# Designing a minibinder for ribosomal protein bS18m

The target is bS18m, a protein of the small ribosomal subunit from Agaricomycetidae fungi, or possibly one domain of it. Its site spans short helices and adjoining loops, where hydrophobic side chains lie beside polar and charged ones.

Target sequence: MSRMDHMIRTKPRQVAKTSRQARKTDIFYQLGIDPLSMATNASVLSEYVTEMGLIKPRLITNLTVKSQRKIGKAIRRARMMGVLPIFHKLWA

Starting binder, 94 residues: HGELARELRRLVREVKRVLRDPEAQRAAADRILSRAERIMRKAARAGSPDDRFVRIGLDILIAELSRMELSPSRRRRYEGLERAAAELRRRYNQ

In silico complex, binder last:
């Protein structure tokens, strides 16, 4: 493997924004909405789960740490209430 | 975030404020609905499939509006907004 190929093959891993940086892209912060209040809103919650039903990481969601924690709680609550199935692919 | 995102942010915050007070809801309902209709028209004209802030924010706006007590004529306007938001979501997912 040439030196050039080695350098190109490895890319720096992307890192999640700090919570301060994320404030500008965090829709719940920007709208003044408590993410827990979304527990009854399957449309919104579906943006934060993968097709396998896993909660998307902050690298993908661009939420503050606080909002990320709360949206995860909202998703779990929604599943317990029957608003979201556990292995759920919802319209996205 | 662009102009549409700022308009959406201001409107959602206003709806949240008026939901605490029935008289405020009635006094502001027509203005709120007119602003929502303008935002929806701008979103439909823009046609961007990847504007996540606007997409998710419109769903949040519709959810907040659904909590308002609306006269029958105002409810028909709300229902039009709900249909427009559903159509935009379909376009965004193509």

Structures and outcomes here are all computed, so read every effect on binding as a prediction. Mutations are always in the binder, and each design is compared with the parent, the best design so far.

## Ile56 to Lys, Ile60 to Glu, Ala63 to Leu, Arg67 to Val

Problem: In helix 3, Ile56 rests on target Ile27, Val44 and Glu47, and Ile60 on target Phe28, Leu31, Ile33 and Met38. Ala63 grazes target Asn41, while Arg67 has no lasting partner. What happens when these change together?

Solution: The design is expected to be a much weaker binder, with no reliable placement on the target, and the parent stays. Burying a charged Glu60 among hydrophobic side chains is a plausible cause, though it is not tested alone.

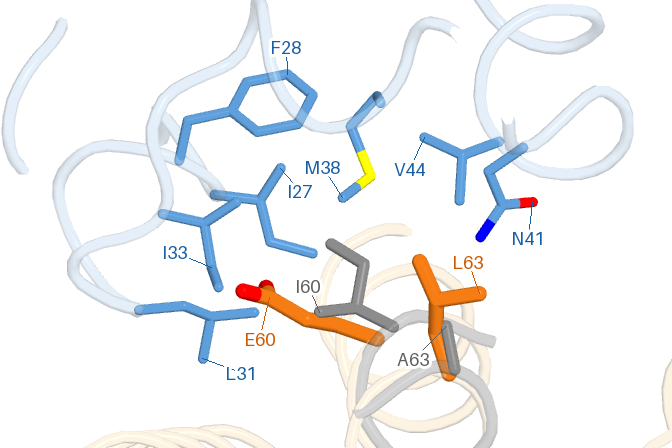
Ile60 to Glu and Ala63 to Leu, overlaid on the parent's pose near target Phe28, Leu31, Ile33 and Met38, with old side chains gray, new ones orange and target residues blue. Dashes in these pictures mark polar contacts in a single prediction; the text follows the consensus of the predictions, so the two can differ.

## Val12 to Gln

Problem: Val12, in helix 1, lies against target Leu31 and Ile33. How does a polar amide fare here?

Solution: The mutation is computed to be unfavorable and is dropped. Gln12 keeps Leu31, but both it and binder Ile60 lose target Ile33, and binder Arg89 loses its salt bridge to target Glu47. A compact nonpolar side chain probably fits this hydrophobic patch better.

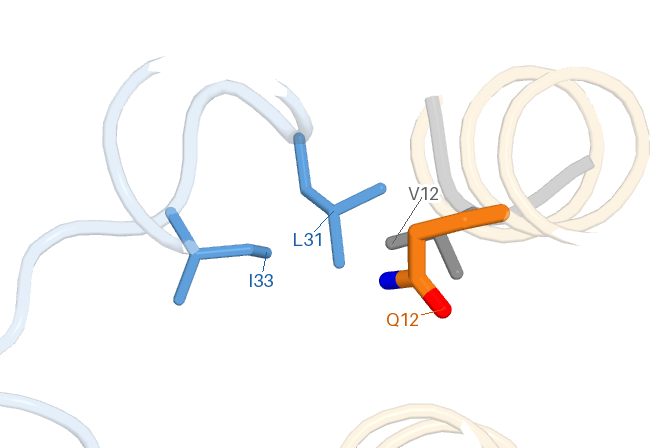
Val12 to Gln, with target Leu31 and Ile33.

## Ile56 to Arg

Problem: Ile56 touches target Ile27, Val44 and Glu47. What does a long, positively charged side chain do in its place?

Solution: This design is expected to be a stronger binder and becomes the parent. Arg56 trades the old packing for a salt bridge to Glu47, while binder Arg89 loses its own. Binder Ile60 gains target Val44, and binder Ala63 settles against target Met38 and Asn41. The charge pair and closer seating of helix 3 likely explain the gain.

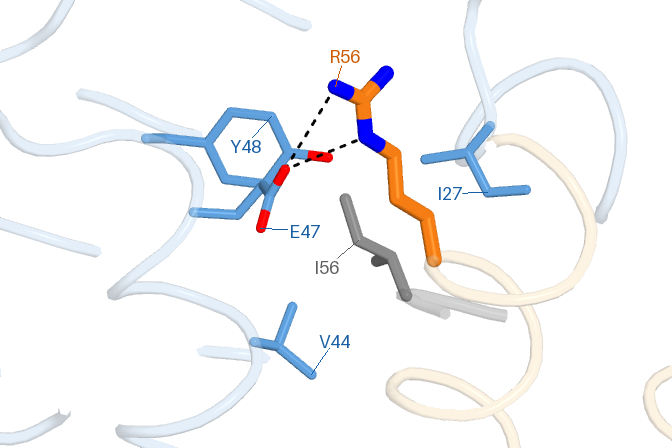
Ile56 to Arg, with target Ile27, Val44, Glu47 and Tyr48.

## Val12 to Glu, Arg56 to Asn, Glu64 to Arg, Arg89 to Tyr

Problem: Val12 covers target Leu31 and Ile33, Arg56 pairs with target Glu47, and Glu64 leans on Ile33. Arg89, in helix 4, brushes target Ser43. What follows from this reshuffling of charges?

Solution: The combination is computed to be strongly unfavorable, yields no dependable bound structure, and is discarded. Asn56 cannot form a salt bridge, and Glu12 brings charge to a hydrophobic patch. Either could contribute.

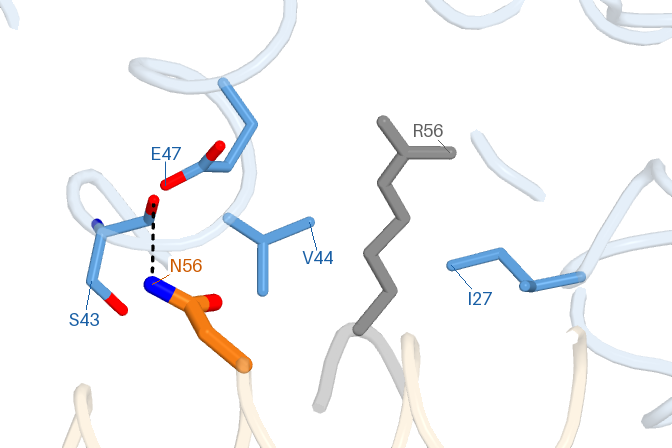
Arg56 to Asn, with target Ile27, Ser43, Val44 and Glu47.

## Ala44 to Glu, Leu61 to Ile, Ala63 to Leu

Problem: Binder Ala44, in helix 2, and Leu61, in helix 3, make no consistent target contact. Ala63 sits against target Met38 and Asn41. What is the effect of replacing them?

Solution: A far weaker binder is expected, its position on the target uncertain, so the parent remains. Leu63 may be too bulky, although the other mutations could disturb the binder's own fold.

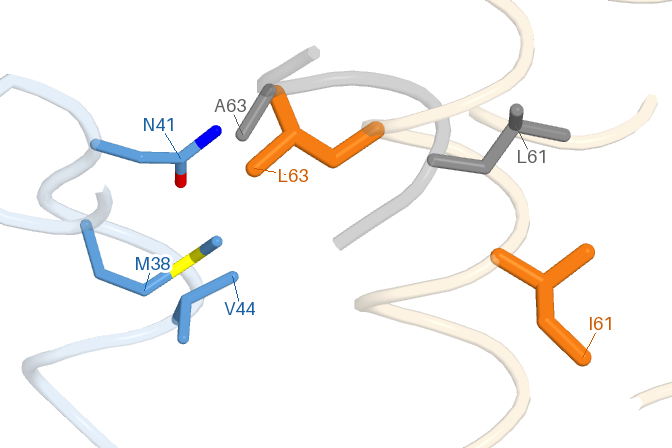
Ala63 to Leu and Leu61 to Ile, with target Met38, Asn41 and Val44.

## Phe53 to Lys, Glu64 to Phe, Arg89 to Leu

Problem: Phe53, in helix 3, lies on target Ile27 and Gln30. Glu64 touches target Ile33, and Arg89 skims target Ser43. How does this new arrangement of aromatic and charged groups perform?

Solution: It is computed to be highly unfavorable and is set aside. No convincing complex emerges. Losing the ring over Ile27 may matter, but the mutations cannot be judged separately.

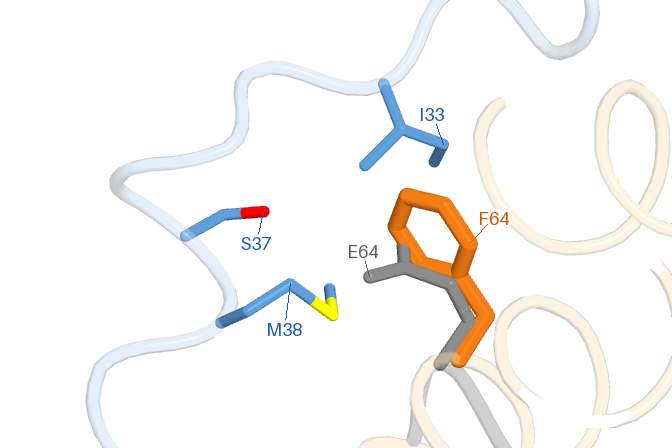
Glu64 to Phe, overlaid on the parent's pose near target Ile33, Ser37 and Met38.

## Ala29 to Val, Asp59 to Leu, Glu64 to Gln, Arg89 to Gln

Problem: Ala29, in helix 2, has no regular target partner. Asp59, in helix 3, only brushes target Val44, Glu64 touches target Ile33, and Arg89 grazes target Ser43. What do uncharged replacements bring?

Solution: Together they are computed to be favorable, giving a new parent. Leu59 packs against target Ser43 and Glu47. Gln89 hydrogen-bonds to the Ser43 backbone and to target Ser46 and Glu47, and binder Asn93 also bonds to Glu47. Gln64 keeps Ile33, while Val29 makes no lasting contact. The hydrogen bonds and the removal of an acid near Glu47 may both help, but no mutation earns sole credit.

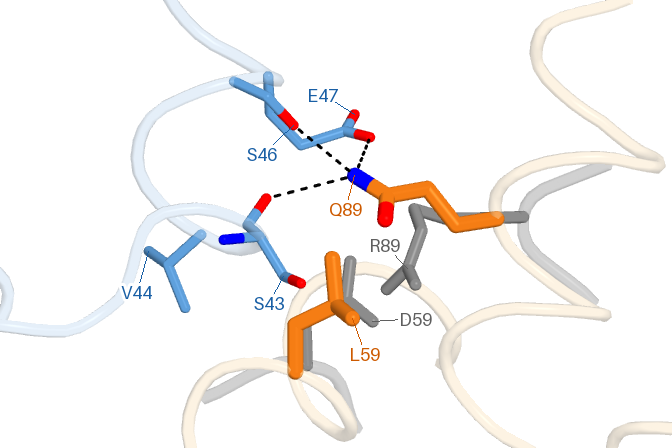
Arg89 to Gln and Asp59 to Leu, with target Ser43, Val44, Ser46 and Glu47.

## Arg67 to Lys

Problem: Arg67, in helix 3, has no steady hold on the target. Does the type of positive side chain matter?

Solution: The mutation is computed to be about neutral, and the parent stays. Lys67 also lacks a partner. Binder Arg56 gains target Ile27, Tyr48 and a hydrogen bond to the target Thr61 backbone, while binder Ile60 loses target Met38, with no clear net effect.

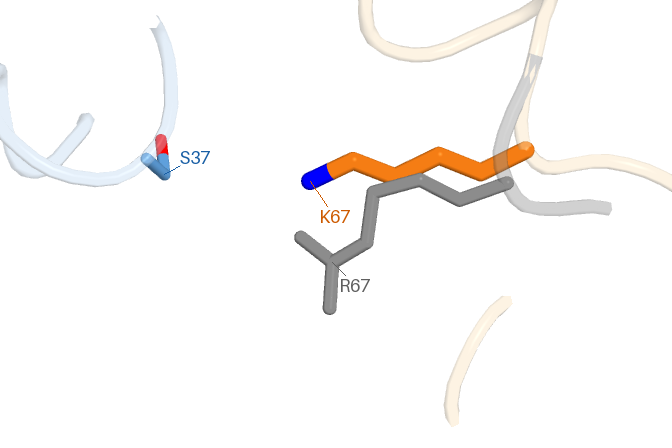
Arg67 to Lys, with target Ser37.

## Gly57 to Met, Ala63 to Thr, Gln64 to Ile, Gln94 to Phe

Problem: Gly57, in helix 3, grazes target Ile27 and Leu31. Ala63 meets target Met38 and Asn41, Gln64 meets target Ile33, and terminal Gln94 has no fixed partner. How does added bulk affect the design?

Solution: A weaker binder is expected, and the mutations are dropped. Met57 packs on Ile27 and Leu31, Thr63 adds a hydrogen bond to Asn41, and Phe94 reaches target Glu47. Ile64 only skims Ile33 and Met38. These mostly added contacts do not explain the decline.

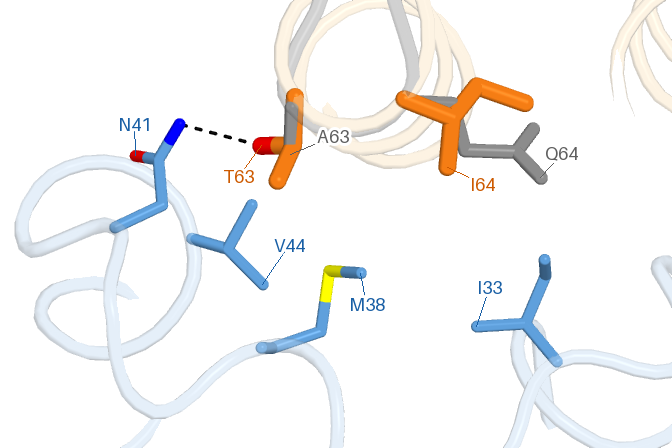
Ala63 to Thr and Gln64 to Ile, with target Ile33, Met38, Asn41 and Val44.

## Leu4 to Arg, Phe53 to Ala, Ala63 to Leu

Problem: Leu4, in helix 1, makes no stable target contact. Phe53 covers target Ile27 and Gln30, and Ala63 abuts target Met38 and Asn41. What happens when side-chain volume is redistributed?

Solution: The set is computed to be very unfavorable, with no trustworthy docking, and the parent is retained. Ala53 may leave a gap and Leu63 may crowd the target. Leu63 again accompanies a steep decline, though never on its own.

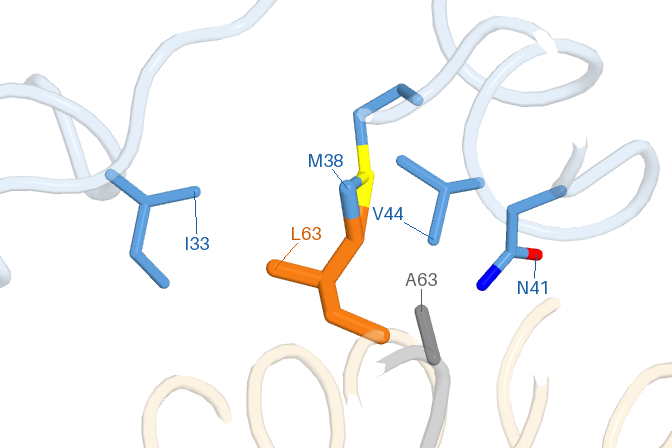
Ala63 to Leu, with target Ile33, Met38, Asn41 and Val44.

## Glu7 to Gln, Ile62 to Val, Arg67 to Lys

Problem: Glu7, in helix 1, and Ile62 and Arg67, in helix 3, all lack steady target contacts. What do conservative mutations do here?

Solution: The design is expected to bind about as well as the parent, which stays. Lys67 grazes target Ser37, and binder Asn93 loses its hydrogen bond to target Glu47. Mild changes at the margins seem to be tolerated.

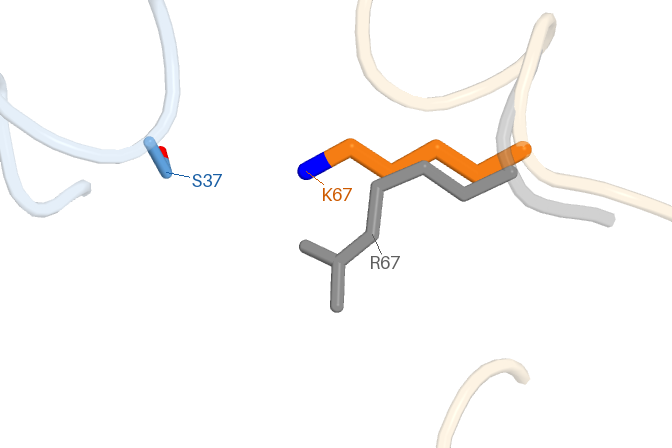
Arg67 to Lys, with target Ser37.

## Lys16 to Ile

Problem: Lys16, in helix 1, lies along target Gly32 and Ile33 and hydrogen-bonds to the Gly32 backbone. How does a branched hydrophobic residue compare?

Solution: The mutation is computed to be unfavorable and is not kept. Ile16 retains Ile33 but cannot make the hydrogen bond. Binder Val12, Ile60 and Ala63 lose target Ile33, Met38 and Asn41, respectively, while binder Arg56 and Leu59 gain target Tyr48 and Val44. Lysine probably anchors this loop with both its hydrocarbon stem and its amino group.

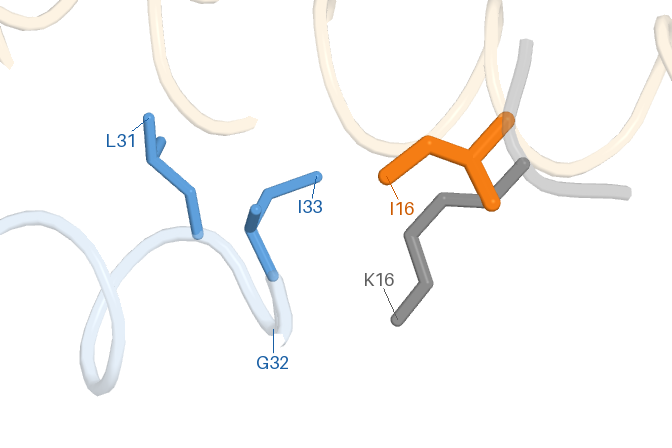
Lys16 to Ile, with target Leu31, Gly32 and Ile33.

## Arg9 to Pro, Val12 to Ile, Gly57 to Pro

Problem: Arg9, in helix 1, hydrogen-bonds to target Gln30 and touches target Leu31. Val12 contacts Leu31 and target Ile33, and Gly57 brushes target Ile27 and Leu31. What comes of these replacements?

Solution: The design is expected to be a far weaker binder, has no well-defined bound position, and is abandoned. Proline lacks the backbone NH a helix needs, so helices 1 and 3 may distort. Ile12 cannot be assessed separately.

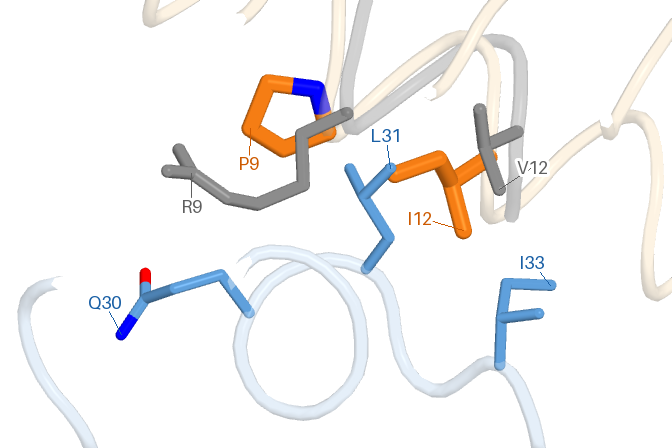
Val12 to Ile and Arg9 to Pro, overlaid on the parent's pose near target Gln30, Leu31 and Ile33.

## Arg9 to Phe, Arg55 to Lys, Leu59 to Val, Ile60 to Val

Problem: Arg9 contacts target Gln30 and Leu31. In helix 3, Arg55 forms a salt bridge with target Glu47, Leu59 covers target Ser43 and Glu47, and Ile60 nestles among target Ile27, Phe28, Leu31, Ile33, Met38 and Val44. How do a ring and shorter side chains fare?

Solution: They are computed to be strongly unfavorable, so the parent stands. Phe9 keeps Leu31 but loses the Gln30 hydrogen bond. Lys55 loses the salt bridge, Val59 shifts from Glu47 to Val44, and Val60 misses Phe28 and Val44. Binder Gln64 gains a hydrogen bond to target Ser37, but the shorter residues probably loosen the grip on both Glu47 and the hydrophobic patch.

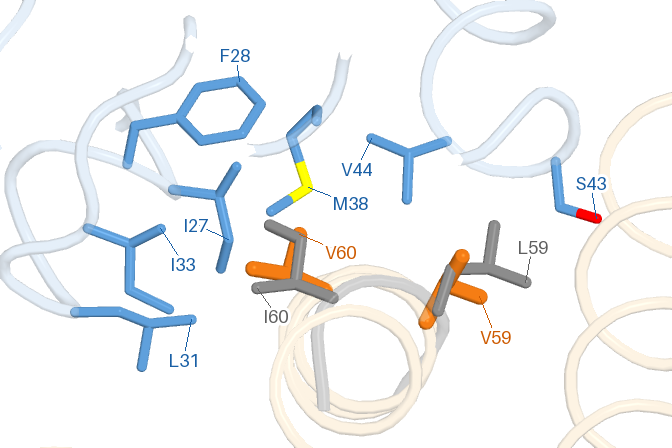
Ile60 to Val and Leu59 to Val, with target Phe28, Leu31, Ile33, Ser43 and Val44.

## Leu8 to Ile, Phe53 to Trp, Arg67 to Lys

Problem: Phe53 rests on target Ile27 and Gln30, while Leu8, in helix 1, and Arg67 have no consistent target partners. What does this combination do?

Solution: A stronger binder is expected, and it becomes the parent. Trp53 covers Ile27 and target Leu31 and hydrogen-bonds to Gln30. Binder Lys16 adds a bond to the Leu31 backbone, and binder Arg55 packs on target Glu47, though binder Ile60 loses target Met38. Trp53, with its broad ring and NH donor, is the likeliest contributor, since Lys67 alone is about neutral. Ile8 has no steady target contact, but an indirect role remains possible.

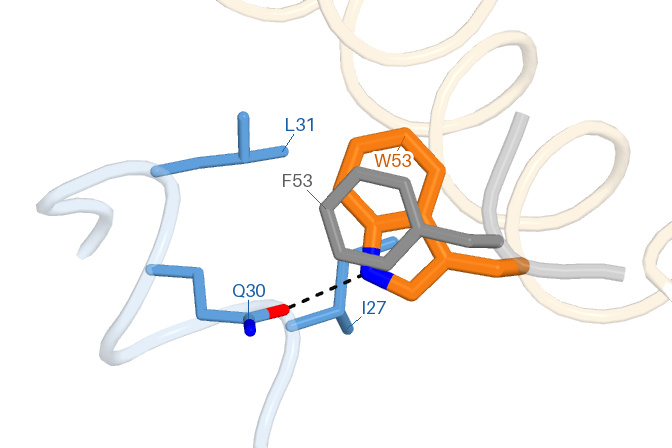
Phe53 to Trp, with target Ile27, Gln30 and Leu31.

## Arg9 to Tyr, Trp53 to Thr, Arg56 to Trp

Problem: Arg9 touches target Leu31, and Trp53 engages target Ile27, Gln30 and Leu31. Arg56 pairs with target Glu47 and lies against target Tyr48, near the like charge of target Lys56. What follows when aromatic rings change places?

Solution: The mutations are computed to be highly unfavorable, leave no credible bound arrangement, and are rejected. Thr53 offers little surface and Trp56 cannot form a salt bridge, so both losses may contribute.

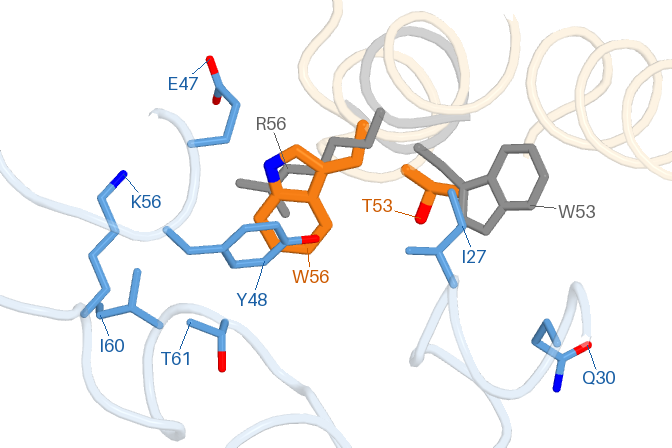
Arg56 to Trp and Trp53 to Thr, with target Ile27, Gln30, Glu47, Tyr48 and Lys56.

## The best design

The best design carries Ile8, Val29, Trp53, Arg56, Leu59, Gln64, Lys67 and Gln89. It is expected to be a much stronger binder than the starting design, and its interface is modeled with confidence.

Final sequence: HGELAREIRRLVREVKRVLRDPEAQRAAVDRILSRAERIMRKAARAGSPDDRWVRRGLLILIAQLSKMELSPSRRRRYEGLERAAAELQRRYNQ

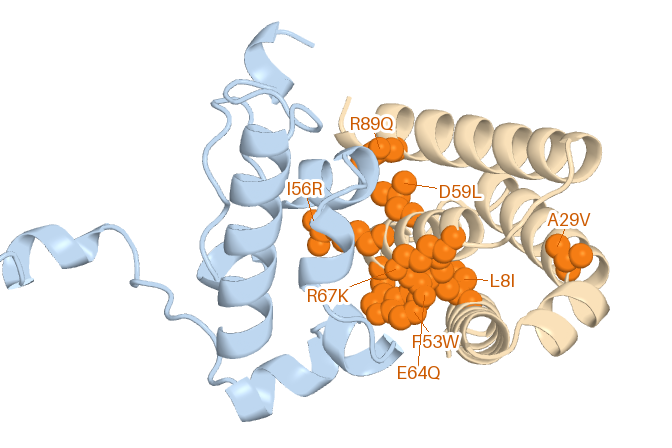
The final complex, with the target pale blue, the binder pale orange and side chains that differ from the start as orange spheres.

## What this target wants from a binder

The predictions favor nonpolar cover for the target's patch of Ile27, Phe28, Leu31, Ile33 and Val44, with binder Ile60 at its center and Val12 alongside. At its rim, they favor side chains that both pack and donate hydrogen bonds: binder Trp53 toward target Gln30, and binder Lys16 toward the backbone of target Leu31 and Gly32.

Around target Glu47, they favor arginines at binder positions 55 and 56, Leu59 for packing, and the amides of Gln89 and Asn93 for hydrogen bonds. A small Ala63 appears to suit target Met38 and Asn41.

Single mutations argue against a polar Gln12 and against giving up the hydrogen bond at position 16. Combined mutations suggest, less firmly, avoiding charge or a shorter side chain at 60, loss of the ring at 53, bulk at 63, and proline within the contacting helices.